The starting design is a 72-residue minibinder that lays two helices against its target, a phage gp6-like head-tail connector protein from Alphaproteobacteria. Nothing here is measured: every structure and every effect on binding is a prediction.

Target sequence: MVDLVTVEEANDHLRLDLEGNDDEFDDERLPDLELKIAQASDIVVGYLKKPDNTWTAQSVPPAIKAATLLVLSALWEDREGTGDGDFLRPDGAVARLLVRHRDPAIA

Starting binder: SMIKKMERILDGSVMRLSELMELIIEAKKEDKEIAREATDLFSYLQKIGIKQNKVLMKMKRRAAARNGGGNQ

A model of the two together, with the target as the first chain:
């Protein structure tokens, strides 16, 4: 699995303040965040049907990074651990964000 | 229909999220204060998008129940 966003990006995006008032990411929530980053990345790659992509958090197209953060935020807020919220449906927000990348034959 | 209008609203919101991510990536190279402010905006818009999506799905579920309820 390839993570499409960094812990630092997720921390900034979700406003978690994992470093607190020290400079270290030693918050007890970090393992759960890392798991959800991987889950969100895998979900987005699955929607695009691109298991062989060469993306990194630095090379991923902005729309795909945005979709990954959207999925991550929903997983983080839901905390049910299922990953099957309404936004993941084929007609939901994630699919709508990724619609331009579902037919990438030319780019 | 109301569902179509809500779909267009959600489509606009997710397009703005994509455009704002482009801005954030560019701003991180040039102006970290703007990048920070744009990240905050992205977080707000994302929460709105999640709620818009929930409303849309509720509308679709209720429409399906009305059309499939009763004696058909």
């Amino acid at each position: 699995m390839v993570d499409l966003v960094t812990v630092e990006e997720a921390n900034d995006h979700l406003r978690l303040d994992l470093e607190g008032n020290d400079d270290e990411f030693d918050d007890e929530r970090l393992p759960d965040l890392e798991l959800k980053i991987a889950q969100a990345s895998d979900i987005v790659v699955g929607y695009l049907k691109k298991p062989d992509n060469t993306w990194t958090a630095q090379s991923v197209p902005p729309a795909i990074k945005a979709a990954t953060l959207l999925v991550l935020s929903a997983l983080w807020e839901d905390r049910e651990g299922t990953g099957d919220g309404d936004f993941l449906r084929p007609d939901g927000a994630v699919a709508r964000l990724l619609v331009r990348h579902r037919d990438p034959a030319i780019a | 229909s109301m569902i179509k209008k809500m779909e267009r609203i959600l489509d606009g919101s997710v397009m703005r999220l994509s455009e704002l991510m482009e801005l954030i990536i560019e701003a991180k190279k040039e102006d970290k204060e703007i990048a920070r402010e744009a990240t905050d905006l992205f977080s707000y818009l994302q929460k709105i998008g999640i709620k818009q999506n929930k409303v849309l799905m509720k509308m679709k579920r209720r429409a399906a129940a009305r059309n499939g309820g009763g004696n058909q």

Helix 1 of the binder runs from the target's Arg96, past Ala66 and Pro62, to Glu9. Helix 2 returns from the target's His13 and Arg15, across Leu70, to a loop carrying Asp86, Phe87 and Asp91. Each mutant makes one swap in the working design, the best binder so far, and is compared with it.

## M57H

The binder's Met57 rests against the target's loop at Asp86, Arg89 and Asp91. What happens with histidine in its place?

Prediction: The mutant ranks lower, and Met57 stays. Its placement on the target is too uncertain to read contacts from. A flexible methionine may follow this loop more easily than a rigid ring can.

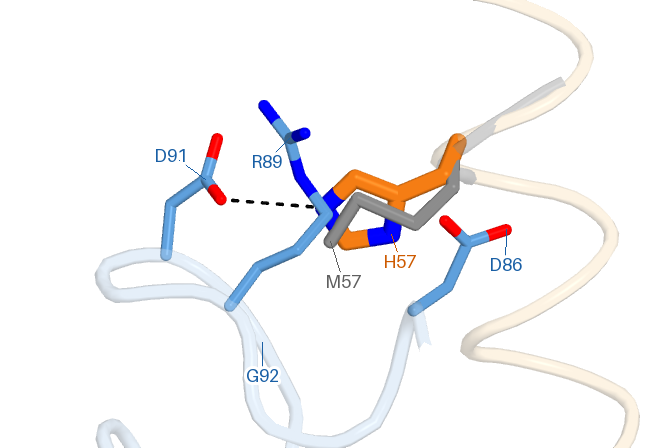
M57H beside the target's Asp86, Arg89 and Asp91, with the old side chain gray, the new one orange and target residues blue. The close-ups each come from a single predicted structure, whose polar contacts are dashed; some don't hold up in repeat predictions, and the text doesn't count them.

## N53V

On helix 2, Asn53 hydrogen-bonds to the target's backbone at Asp86 and Ala93 and touches Phe87. How does valine fare here?

Prediction: Computed binding goes down sharply, so the swap is dropped. No reliable bound arrangement emerges. Valine's side chain cannot form hydrogen bonds, which probably leaves the target's backbone without a partner.

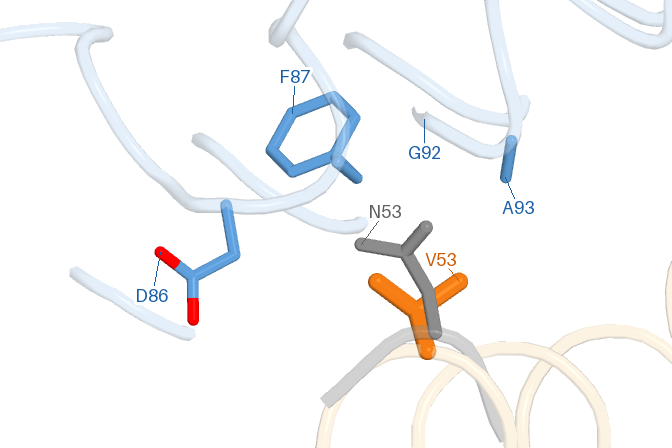
N53V laid onto the earlier design's pose, near the target's Asp86, Phe87 and Ala93.

## M21H

Met21, on binder helix 1, lies against the target's Pro62, Lys65 and Ala66. What does histidine do on this surface?

Prediction: This mutant is predicted to bind far worse and is set aside. Where it would sit is unclear, but a polar ring is plausibly a poor match for the hydrocarbon of proline, alanine and the lysine stem.

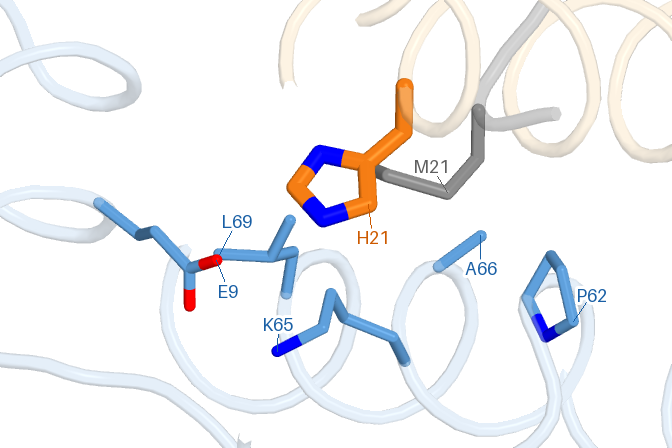
M21H among the target's Pro62, Lys65 and Ala66.

## K47H

The binder's Lys47, on helix 2, has no steady contact with the target. Does a swap to histidine matter?

Prediction: The ranking is about the same, and the working design keeps lysine. His47 does form a hydrogen bond to the target's Glu77. Such a bond may be worth little more than the bonds to water that it replaces.

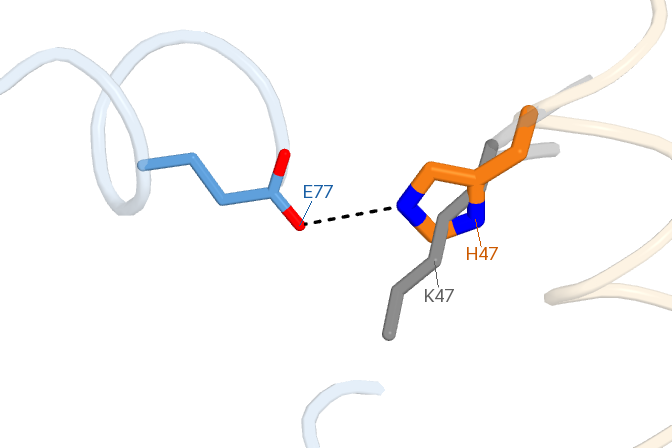
K47H with the target's Glu77.

## G49I

Gly49, also on helix 2, has no side chain and no lasting target contact. What follows when it becomes isoleucine?

Prediction: Predicted affinity increases greatly, and G49I enters the working design. Ile49 settles against the target's Leu70, as does the binder's Leu17, while binder Ile50 reaches target Phe87. The binder's Gln46 trades its hydrogen bond to target Ser73 for one to the backbone of Leu69. Binder Lys28 loses its salt bridge to target Glu9, and binder Ser43 its bond to the target's His13 backbone. Burying the hydrophobic Leu70 likely outweighs these losses, and replacing glycine may also steady the helix.

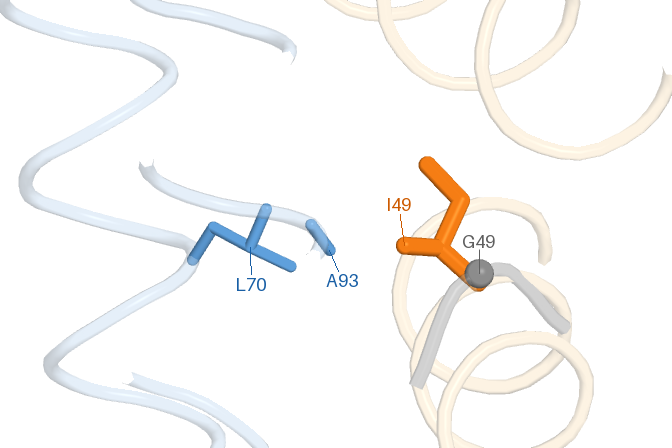
G49I with the target's Leu70 and Ala93.

## V14S

On helix 1, Val14 nestles against the target's Ala93, Arg96 and Leu97. How does a small, polar serine compare?

Prediction: Serine is inferior by the score, so valine remains. Ser14 still meets the target's Arg96 and Leu97 but no longer reaches Ala93. It probably covers this largely nonpolar patch less well.

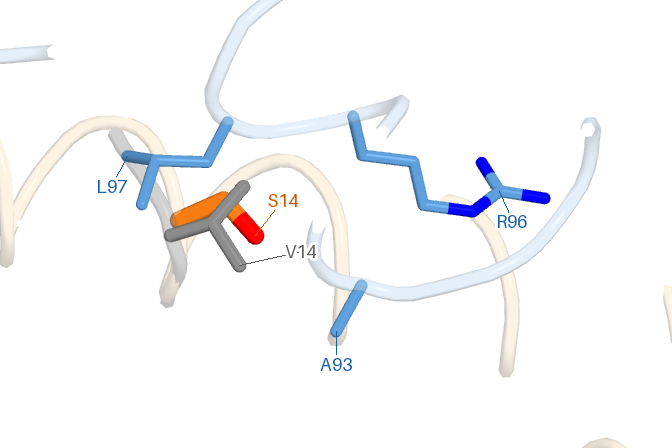
V14S against the target's Ala93, Arg96 and Leu97.

## L17G

In the working design, Leu17 of helix 1 touches the target's Ala66 and Leu70. What is the effect of removing its side chain with glycine?

Prediction: The mutant ranks far lower and is not kept. Gly17 only grazes the target's Ala66. Binder Lys28 and Ser43 recover their links to target Glu9 and His13, but Ser43 leaves target Arg15 and binder Gln46 loses its backbone hydrogen bond. The likely costs are a gap beside the target's Leu70 and a floppier helix.

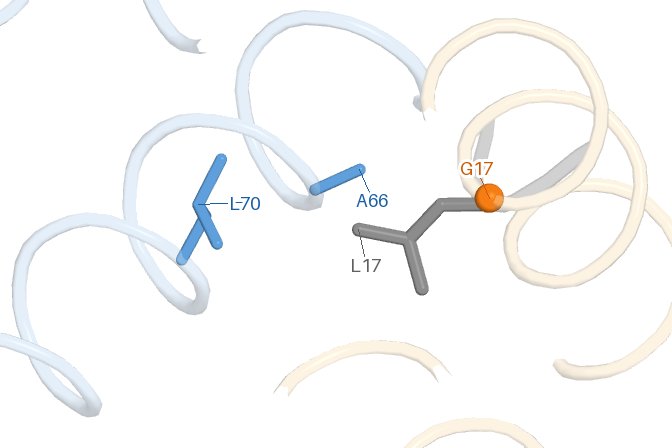
L17G with the target's Ala66 and Leu70.

## V14W

The binder's Val14 fills the space by the target's Ala93, Arg96 and Leu97. What if the much larger tryptophan takes over?

Prediction: Predicted affinity decreases steeply, and valine is retained. The complex cannot be modelled with confidence, though crowding is a reasonable guess. Together with serine, this suggests a site suited to something both nonpolar and compact.

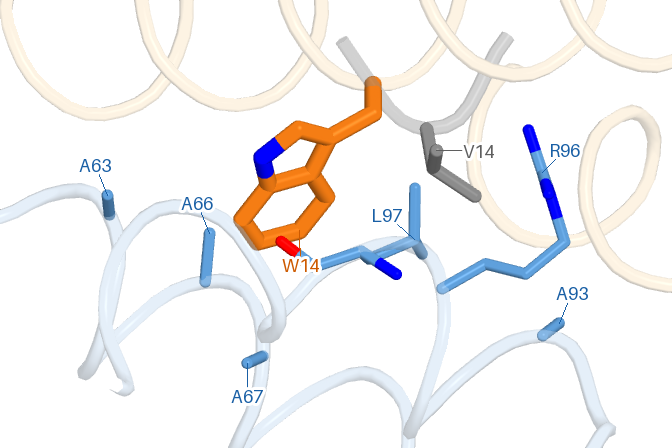
V14W amid the target's Ala66, Ala93, Arg96 and Leu97.

## N53L

The binder's Asn53 now contacts the target's Phe87 and Ala93, with a hydrogen bond to the latter's backbone. How does leucine, similar in shape but nonpolar, perform?

Prediction: Leucine is far inferior by the score, and Asn53 stays. The mutant has no dependable docked structure. With valine and leucine both falling so far, the amide's hydrogen bonding looks like the important feature.

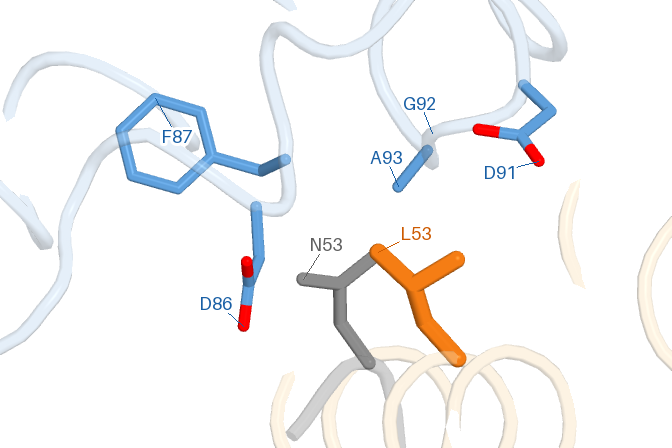
N53L near the target's Asp86, Phe87 and Ala93.

## L17Q

The binder's Leu17 leans on the target's Ala66 and Leu70. What comes of a swap to glutamine, with its polar tip?

Prediction: Computed binding goes down, leaving the working design as it is. Gln17 makes only slight contact with the target's Ala66, and binder Val14 slips away from target Ala93. An amide seems a poor substitute for leucine's hydrophobic cover.

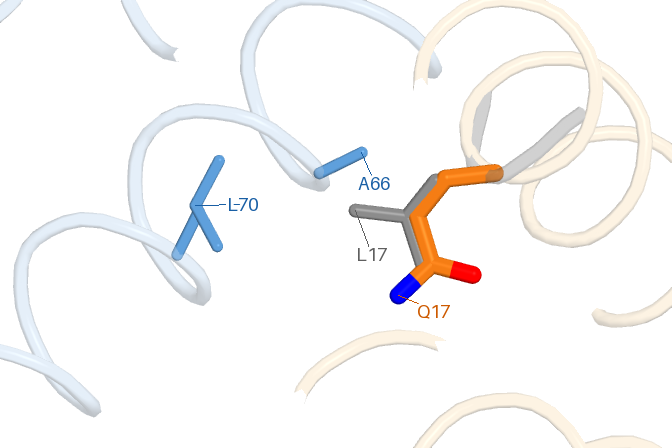
L17Q beside the target's Ala66 and Leu70.

## Q46Y

Gln46, on helix 2, touches the target's Leu70 and hydrogen-bonds to the backbone of its Leu69. Where does a tyrosine here rank?

Prediction: It ranks lower and is not carried forward. Tyr46 contacts the target's Leu14 and Ser73 instead, and binder Ser43 regains its bond to the target's His13 backbone. The ring may be too bulky to stay seated against Leu70.

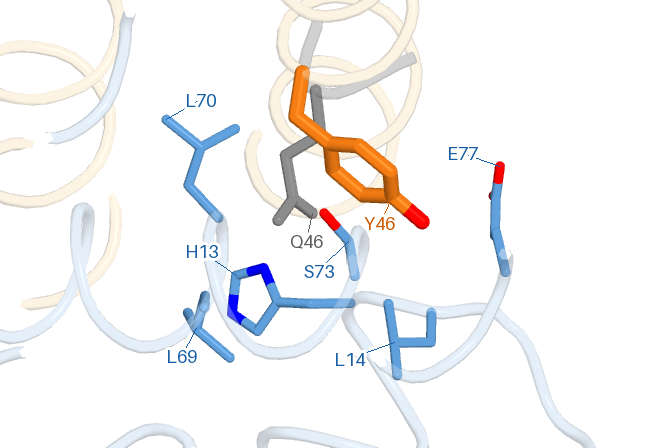
Q46Y with the target's Leu14, Leu69, Leu70 and Ser73.

## L17K

Lysine has a long hydrocarbon stem and a charged end. What happens when it replaces the binder's Leu17 against the target's Ala66 and Leu70?

Prediction: The mutant is predicted to bind much worse, so leucine stays. Its position on the target is unresolved. Burying a charge among nonpolar residues would be costly, and glycine, glutamine and lysine all point to a need for hydrophobic bulk here.

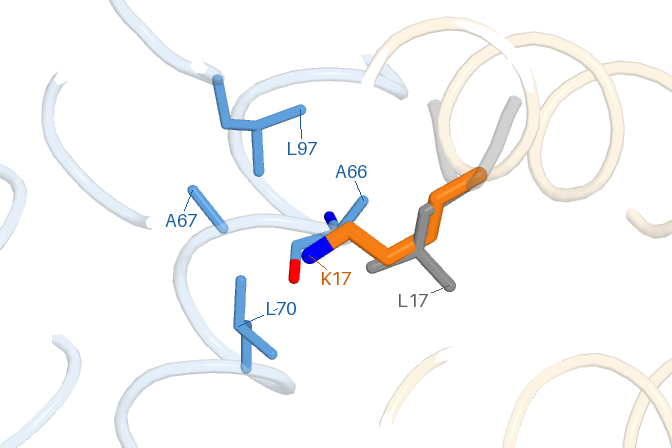
L17K laid onto the earlier design's pose, with the target's Ala66, Leu70 and Leu97.

## Q46T

The binder's Gln46 still lies on the target's Leu70 and bonds to its Leu69 backbone. What does the shorter, branched threonine do?

Prediction: Computed binding goes up, and Q46T joins G49I in the working design. Thr46 fits against the target's His13 and Leu70, without the bond to Leu69. Binder Ser43 shifts from target Arg15 to His13, touching it and bonding to its backbone, while binder Thr39 loses touch with His13. The salt bridge from binder Lys28 to target Glu9 returns. Compared with glutamine or tyrosine, a compact side chain may let the helix seat more snugly.

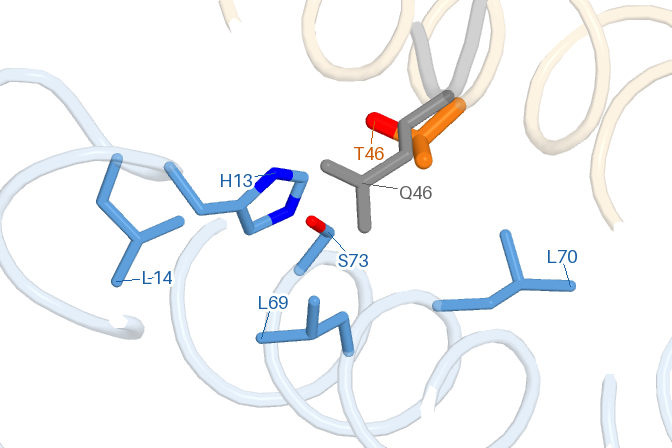
Q46T with the target's His13, Leu69 and Leu70.

## I50T

One turn along helix 2, Ile50 covers the target's Ser73, Ala74 and Phe87. How does threonine fare at this position?

Prediction: Predicted affinity decreases, and isoleucine is kept. Thr50 merely brushes the target's Leu70 and Phe87. It is probably too short and too polar to fill the same space.

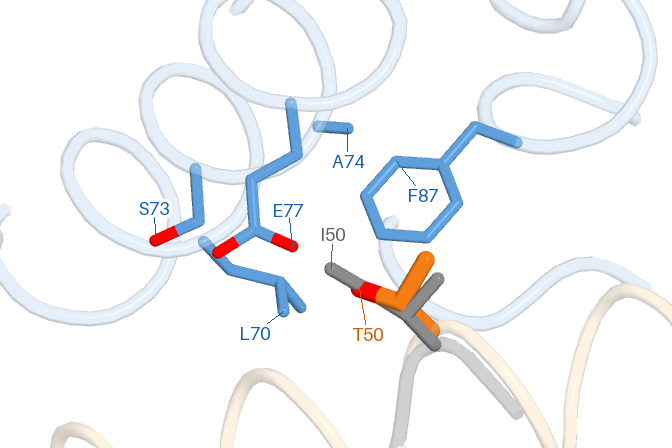
I50T among the target's Leu70, Ser73, Ala74 and Phe87.

## S43Q

The binder's Ser43, on helix 2, touches the target's His13 and hydrogen-bonds to its backbone. What changes with the longer glutamine?

Prediction: By the score the mutant is inferior, so serine remains. Gln43 preserves the His13 interactions and adds contact and a hydrogen bond with the target's Arg15. The contacts do not explain the drop.

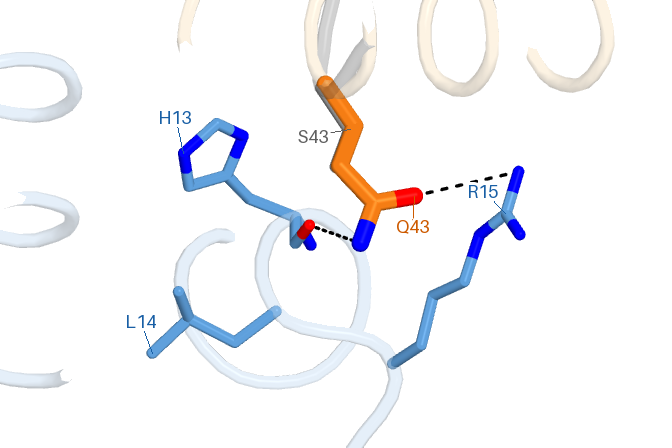
S43Q beside the target's His13 and Arg15.

## M15E

Met15, on helix 1, only skims the target's Arg100. What does a negatively charged glutamate do near that positive side chain?

Prediction: Computed binding is essentially unchanged, and the swap is not adopted. Glu15 makes no persistent target contact, which suggests that the position is too peripheral to hold a salt bridge.

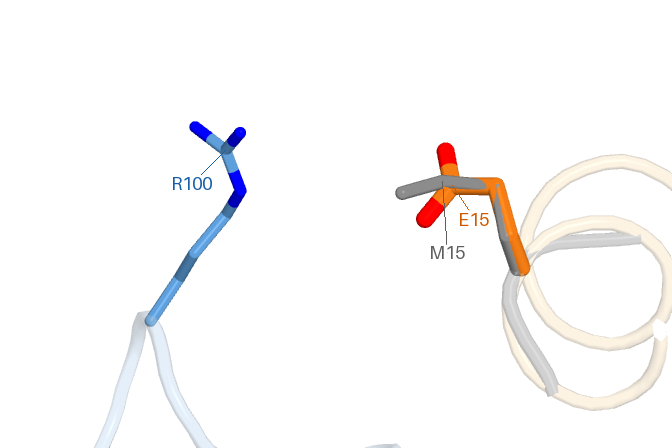
M15E with the target's Arg100.

## The resulting design

The best design of the series carries G49I and Q46T. It ranks far higher than the start, and its interface is predicted with confidence.

Final binder: SMIKKMERILDGSVMRLSELMELIIEAKKEDKEIAREATDLFSYLTKIIIKQNKVLMKMKRRAAARNGGGNQ

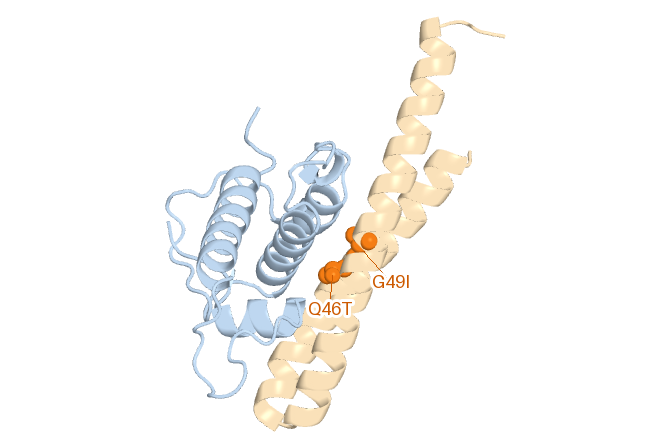
The whole final complex, with the target pale blue, the binder pale orange and the side chains from G49I and Q46T as orange spheres.

## What this target wants

The predictions favor hydrophobic cover around the target's Leu70 and Phe87, supplied by the binder's Leu17, Ile49 and Ile50. Along helix 1, they also prefer a compact, nonpolar Val14 by the target's Leu97 and a flexible Met21 by its Pro62 and Ala66.

On helix 2, the favored polar residues are small: Thr46 against the target's His13 and Leu70, and Ser43 and Asn53 bonding to the target's backbone at His13 and Ala93. Methionine is preferred to histidine at binder position 57. Salt bridges to the target's Glu9, Arg15, Arg96 and loop aspartates surround the modelled interface, although no swap tests them directly.

In the binder, the predictions argue against glycine, polarity or charge at 17, serine at 14, threonine at 50, rings at 14, 21 and 46, and nonpolar replacements for Asn53. An extra hydrogen bond is not enough reason to keep a swap, since those added at 43 and 47 bring no predicted gain.